# Designing a minibinder for an EthD family reductase

The target was an EthD family reductase from Burkholderiaceae.

Target sequence: MHRLIVLHPLPDDPSAFRRYYQEVHMPIAALTPGMLACRYQFDVKGFGSGPSNLVCVYEADFPDEDAMKKAFTTREGLAVLQDVANLPTRLHPQVFHFKVENYRPDGSLAIGCESRKGGA

Starting binder sequence: DDDDDDDDSEETLEMIEMLEEFLEKLEKKIEDLRDDEGGDPDQIEILIWIYELQKEILEDMMEELEDDD

Predicted structure:
Amino acid sequence: MHRLIVLHPLPDDPSAFRRYYQEVHMPIAALTPGMLACRYQFDVKGFGSGPSNLVCVYEADFPDEDAMKKAFTTREGLAVLQDVANLPTRLHPQVFHFKVENYRPDGSLAIGCESRKGGA
Amino acid sequence: DDDDDDDDSEETLEMIEMLEEFLEKLEKKIEDLRDDEGGDPDQIEILIWIYELQKEILEDMMEELEDDD
């Protein structure tokens, strides 16, 4: 699985940004082809008592990197990038993508059912 | 019923043409904002960021067309 993550910095008017993002940007972003899932988070908090520098985090999951790259060669994917110009903010986002590595809390790898003690 | 022999290459070429048009419009918008007293420097910076991303996508698509799977 390959994940694209978008970090939106805190704008001058977070309420205006939230309204535009939810009402306009997300309907456009939801049309991105090839996604397994997408999600967005507001009310981003720092760990501890400090404020966050982010108003919103967006994530989109794809089967692999090629699926992600192909999505942004389409009219629908390019429309998402172009709509960034309409966000009510003075700062562009930071965009990252990476292969997702899964790790179990107990540190085990599922090889058949043996490491799970009885499987299903 | 049309000729679909190089369908992927035709789609890529159409997307390249579309993206070239978007880049032209975006470049003109950036120039207009720079020439206009009302141009917001922060907005210009965002548009440049978008322009560079889309240009990178275009270069990748042109490489695919040249390779012609």
């Amino acid at each position: 699985m390959h994940r694209l993550i978008v970090l939106h910095p805190l704008p001058d008017d977070p309420s205006a940004f939230r309204r535009y993002y939810q009402e306009v940007h997300m309907p456009i972003a939801a049309l991105t082809p090839g996604m397994l899932a997408c999600r967005y988070q507001f009310d981003v908090k720092g760990f501890g008592s400090g404020p966050s520098n982010l108003v919103c985090v967006y994530e989109a999951d794809f089967p692999d990197e090629d699926a992600m790259k192909k999505a942004f060669t389409t009219r629908e994917g390019l429309a998402v990038l172009q709509d960034v110009a309409n966000l009510p903010t003075r700062l562009h986002p930071q965009v990252f993508h990476f292969k997702v590595e899964n790790y179990r809390p107990d540190g085990s790898l599922a090889i058949g059912c043996e490491s799970r003690k009885g499987g299903a | 019923d049309d000729d679909d022999d190089d369908d992927d290459s035709e789609e890529t070429l159409e997307m390249i043409e579309m993206l070239e048009e978007f880049l032209e419009k975006l470049e003109k918008k950036i120039e207009d904002l720079r020439d206009d007293e009302g141009g917001d420097p922060d907005q210009i910076e965002i548009l440049i960021w978008i322009y560079e991303l889309q240009k990178e996508i275009l270069e990748d698509m042109m490489e695919e067309l040249e390779d012609d799977d």

All structures and binding changes described here were predicted by computation, not observed in experiments.

1. The first candidate paired F22S with I46N and was predicted to diminish binding sharply. In the starting binder, F22 rested against target Q82, and I46 against target R90, L91 and H92. With both made polar, the binder could not be placed reliably, probably because it had given up too much hydrophobic surface.

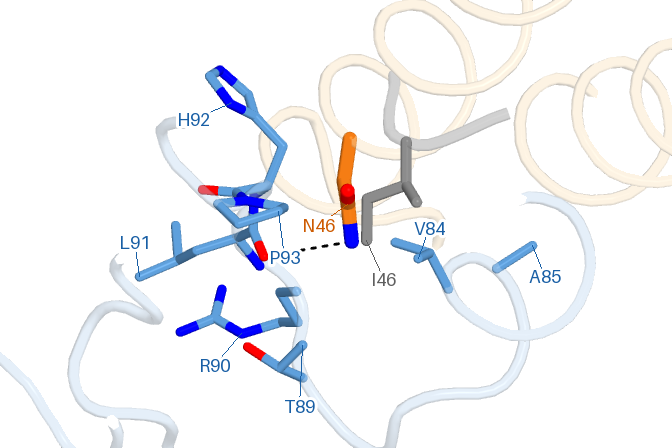
I46N near target R90, L91 and H92, with the old side chain in gray, the new one in orange and target residues in blue. Each close-up shows one of several predicted models, with close polar atoms joined by dashes; the description keeps to bonds found in a majority of the models.

2. L19Y with I46Q greatly diminished predicted binding. Binder L19, which had touched target L78, became a bulkier aromatic, while position 46 again traded hydrocarbon for an amide. No dependable pose emerged. The shared result hinted that target R90 to H92 preferred a nonpolar partner, although neither swap at 46 was tried alone.

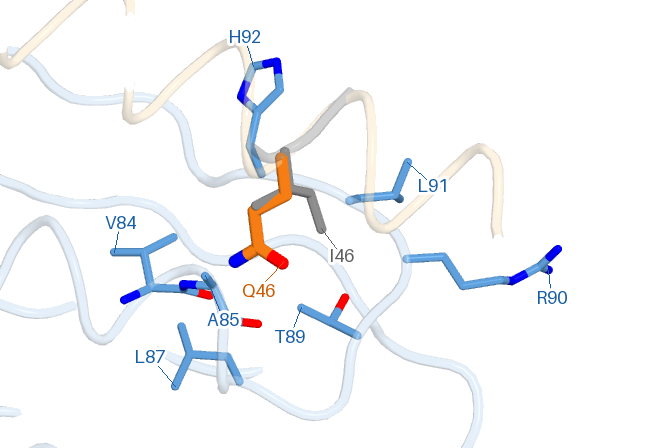
I46Q, overlaid on the earlier design's pose, near target R90, L91 and H92.

3. Combining D42Y and W49R was expected to diminish binding severely, and left the binder's placement uncertain. Binder D42 had formed a salt bridge with target R90, and W49 had covered target V84, H92, P93 and V95. Tyrosine lacks the charge for that bridge, and arginine brings charge to a largely nonpolar patch, so either swap could have been costly.

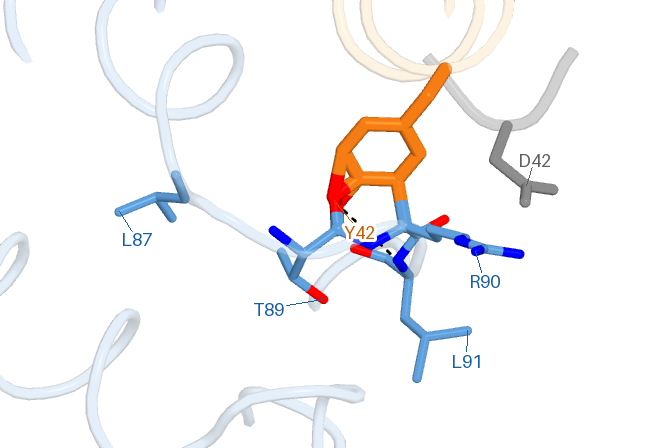
D42Y beside target T89, R90 and L91.

4. L47E plus I50V was predicted to diminish binding. Binder position 47 only grazed target A85 before and after, while the smaller side chain at 50 touched target L81 and V84 instead of V84 and A85. The binder's second helix gained contacts elsewhere, but M15, M18 and L19 on its first helix let go of target T74, R75 and L78, which may have outweighed those gains.

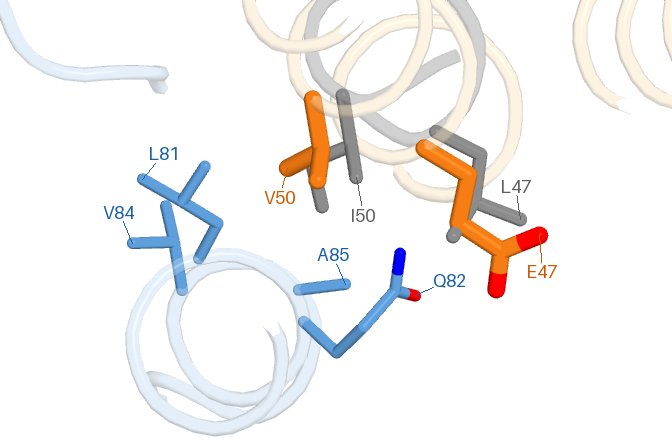
I50V and L47E near target L81, V84 and A85.

5. I50V returned alongside M15Q, leaving predicted binding about the same. Binder V50 kept target V84 but lost A85, which binder I46 picked up. Position 15 left target T74 to pack against T73 and hydrogen-bond to it. This cast suspicion on L47E in the previous candidate, unless Q15 was offsetting a cost of valine. The starting design remained the running best.

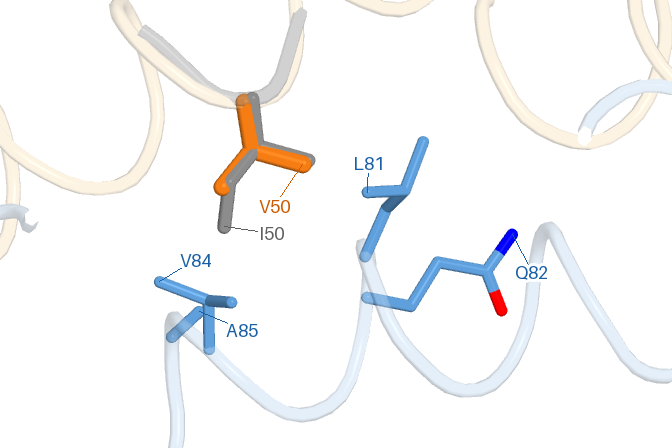
I50V beside target V84 and A85.

6. With D42E and I50Y, modelled binding diminished steeply and no convincing pose was found. Glutamate preserved the negative charge that had paired with target R90, though on a longer side chain. Tyrosine was the more drastic change, and may have been too large for the spot where binder I50 met target V84 and A85.

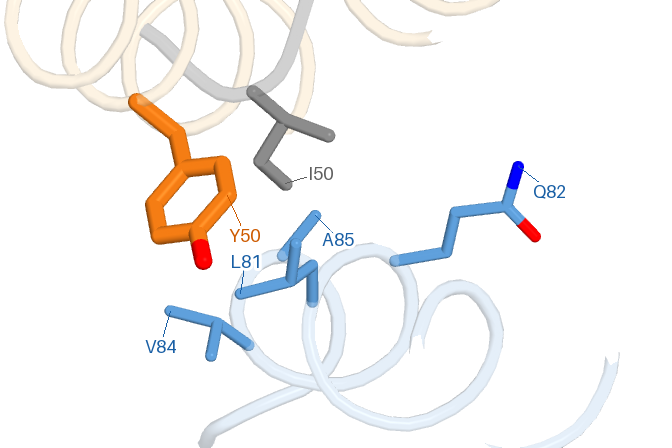
I50Y near target L81, Q82, V84 and A85.

7. K29Q with L53F was predicted to boost binding. Binder position 29 had no consistent contact with the target in either form. L53 had none either, but the larger F53 reached target L81 and V95. Filling unused hydrophobic space was the likeliest explanation, though the swaps were not separated. Both were carried forward in the new running best.

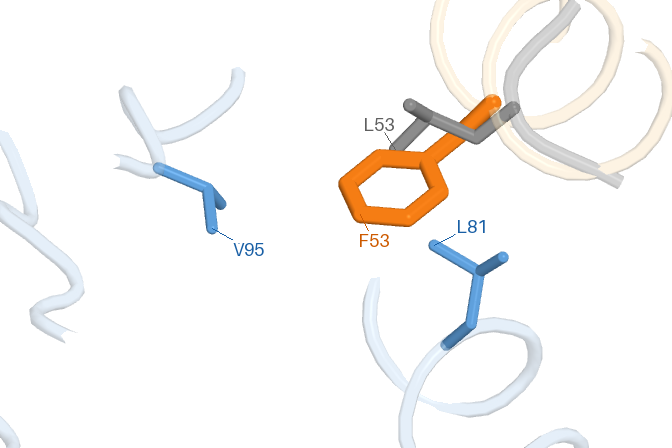
L53F with target L81 and V95.

8. Adding D42E and I57F to that design greatly diminished computed binding. Binder E42 kept the salt bridge to target R90, while F57 held target F72 but lost T73. The binder's first helix also changed partners: E11 and M15 reached target K70, and F22 left target Q82. The ring at 57 may have nudged the binder out of position, although a cost from D42E could not be excluded.

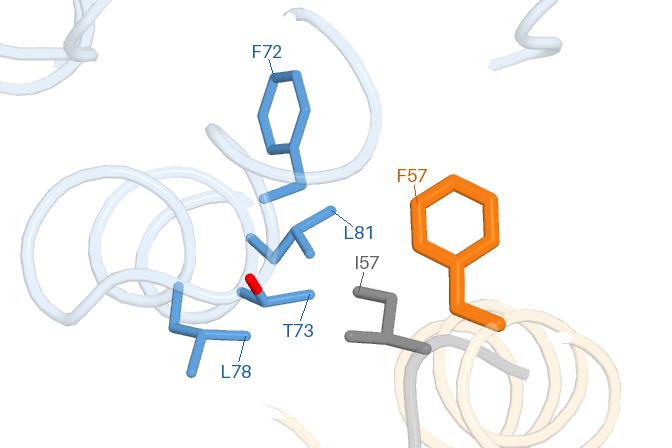
I57F near target F72, T73, L78 and L81.

9. M15Q and W49F together made little difference to predicted binding. Binder Q15 again hydrogen-bonded to target T73. F49 still lay against target H92, P93 and V95, but lacked tryptophan's reach to L81 and V84 and its hydrogen bond to H92. New packing by binder M18 and L19 may have helped compensate. Neither swap was kept from this candidate.

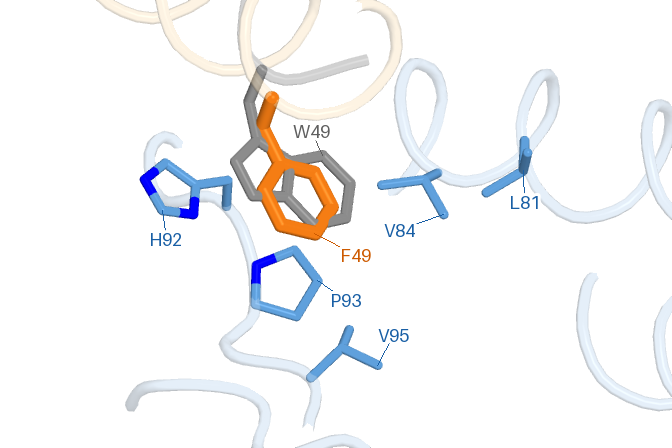
W49F among target L81, V84, H92, P93 and V95.

10. Pairing M15Q with E64K boosted predicted binding. Binder Q15 traded target T74 for the hydrogen bond to T73. E64 had made no lasting contact, whereas K64 formed a salt bridge with target D66. Since earlier candidates with M15Q had shown no gain, the charge reversal plausibly mattered more, though it was never tried alone. This candidate became the running best, with both swaps retained.

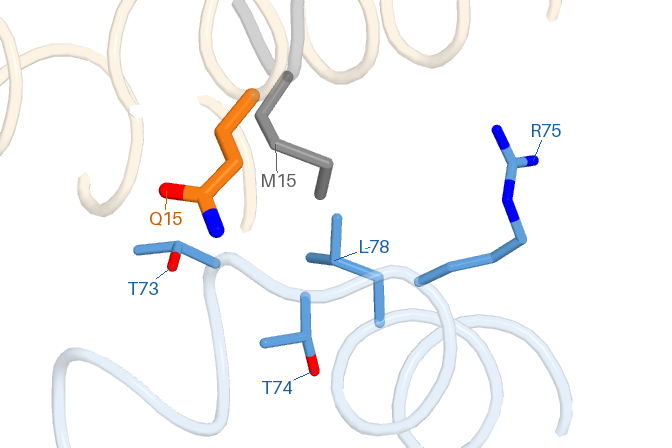
M15Q near target T73, T74 and R75.

11. D6Q with W49F left expected binding essentially unchanged, and the running best stood. Binder position 6 stayed out of the interface. F49 again gave up target L81, V84 and the hydrogen bond to H92, while binder M18, L19 and F53 found new packing. A smaller aromatic ring thus seemed tolerable at 49, with no evident advantage.

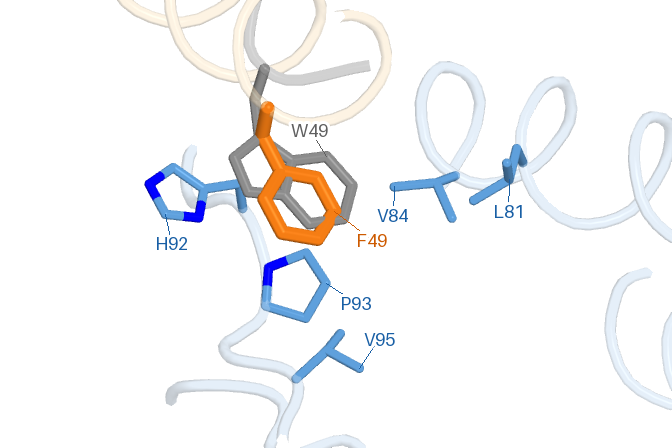
W49F shown with target V84, H92, P93 and V95.

12. The swaps I46L and I57A were predicted to diminish binding drastically. Binder I46 had nestled against target V84, R90, L91 and H92, and I57 against target F72 and T73. Leucine branches differently from isoleucine, and alanine is much shorter. Either could have spoiled the fit, but there was no trustworthy pose to show how.

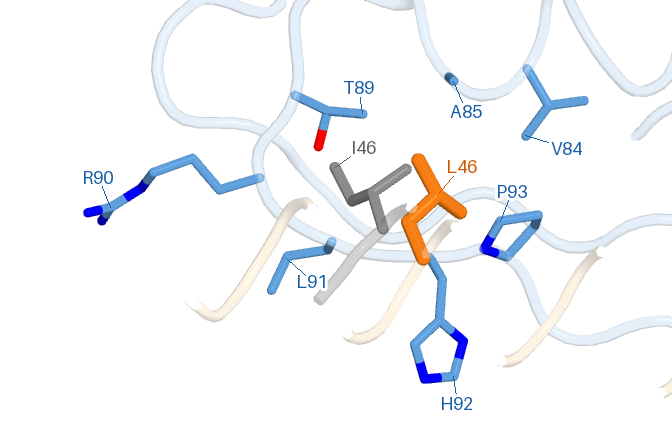
I46L near target V84, R90, L91 and H92.

13. Q43K combined with W49F diminished modelled binding. Binder K43 kept glutamine's hydrogen bond to the backbone of target A85, and F49 made the same contacts as in earlier candidates. Because W49F had been tolerated in those pairings, lysine was the likelier cause. The contacts did not reveal why.

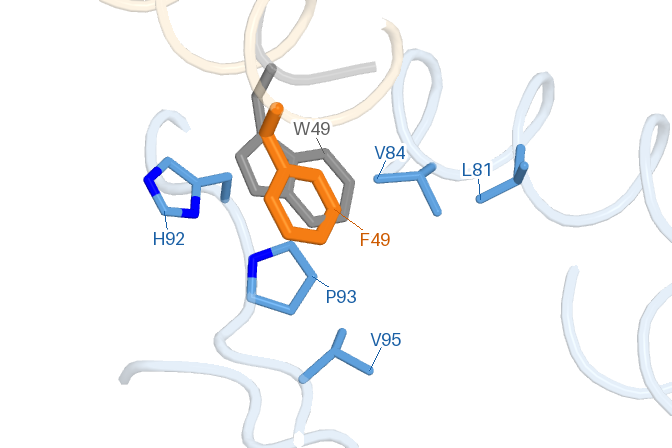
W49F alongside target L81, H92, P93 and V95.

14. F22L with Q43R was expected to diminish binding strongly. Binder R43 preserved the hydrogen bond to target A85, but L22 no longer reached target L78 and Q82 as F22 had. Binder Q15, M18 and L19 also lost packing, suggesting that the ring had helped seat the first helix. Positive charge at 43 may have added to the cost.

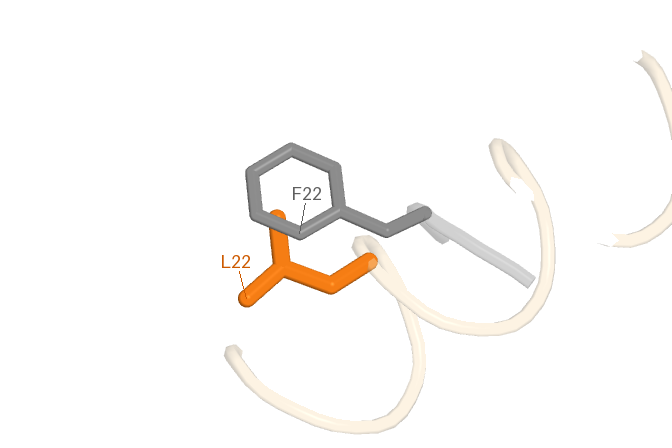
F22L, with the old binder overlaid on the new pose and no target residue near enough to draw.

15. M18S and W49H sharply diminished predicted binding and left no reliable pose. Binder M18 had lain along target T74 and R75, a long reach for serine. Histidine, though aromatic, is smaller and more polar than tryptophan or phenylalanine, and probably covered target P93 and V95 less well. Both swaps may have contributed.

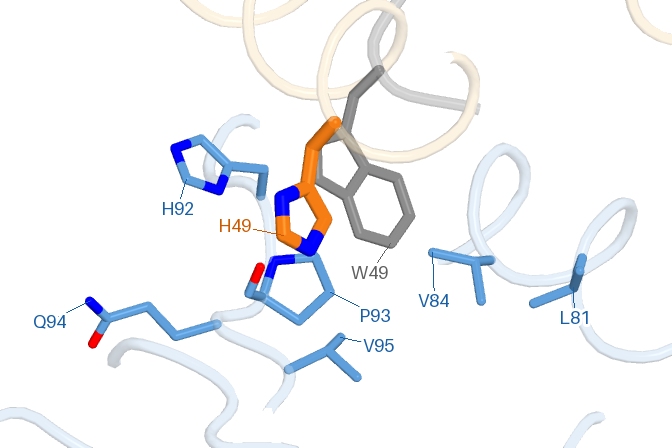
W49H near target V84, H92, P93 and V95.

16. D35N plus M61T was computed to diminish binding. Binder position 35 made no regular target contact either way, and T61 still touched target T73. However, binder Q15, M18 and L19 lost their packing against target T73, R75 and L78. The longer methionine may have supported the first helix indirectly, though an effect of D35N remained possible.

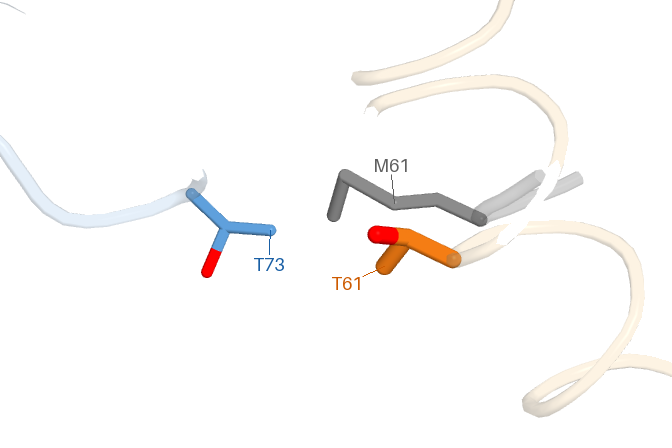
M61T beside target T73.

17. Reverting Q15M while adding M18I was predicted to diminish binding greatly. Binder M15 spread across target T73, T74 and R75 but lost the hydrogen bond to T73. I18 only brushed target R75, where methionine had packed against both T74 and R75, and binder Q54 lost its hydrogen bond to target Q82. Since M15 had been tolerated earlier, the short, branched side chain at 18 seemed the larger problem.

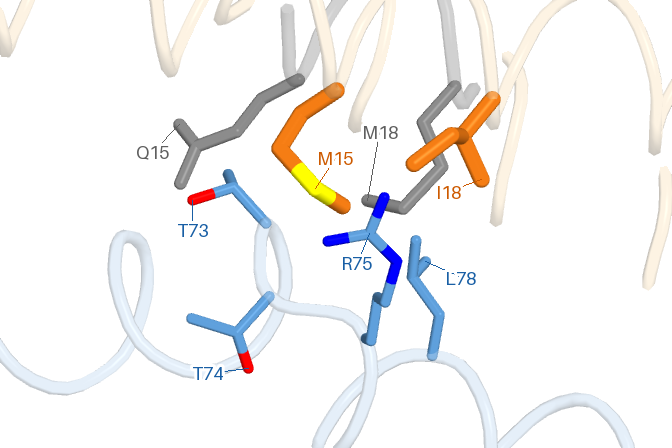
Q15M and M18I near target T73, T74, R75 and L78.

Candidate 10 was the best overall. It carried M15Q, K29Q, L53F and E64K, which together were predicted to boost binding greatly over the starting design.

Final binder sequence: DDDDDDDDSEETLEQIEMLEEFLEKLEKQIEDLRDDEGGDPDQIEILIWIYEFQKEILEDMMEKLEDDD

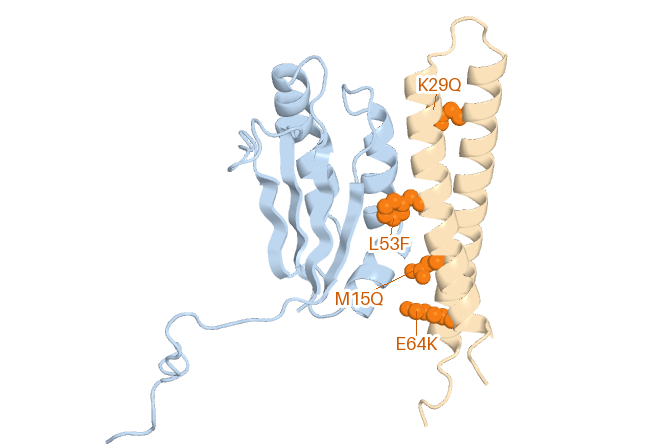
The final complex, with the target in pale blue, the binder in pale orange and side chains that differ from the start as orange spheres.

For this target, the predictions favored a closely fitted hydrophobic face on the binder's second helix. That meant isoleucine at 46 against target V84 and R90 to H92, a compact aliphatic residue at 50 against target V84 and A85, and isoleucine at 57 against target F72 and T73. Aromatic rings suited binder positions 49 and 53, near target V95, with tryptophan or phenylalanine at 49 and phenylalanine at 53. Binder M18, L19 and F22 extended the packing along target T74, R75, L78 and Q82, and binder M61 met target T73.

Around that core, the predictions favored complementary charges, with binder D42 facing target R90 and binder K64 facing target D66. Neutral glutamines at binder positions 15, 43 and 54 supplied hydrogen bonds to target T73, A85 and Q82. Because swaps came in pairs, the warnings were less certain, but the predictions argued against polar replacements at binder positions 46 and 49, bulky rings at 50 and 57, and shorter side chains at 18, 22, 57 and 61. They also disfavored replacing D42, or adding positive charge at 43 or negative charge at 47.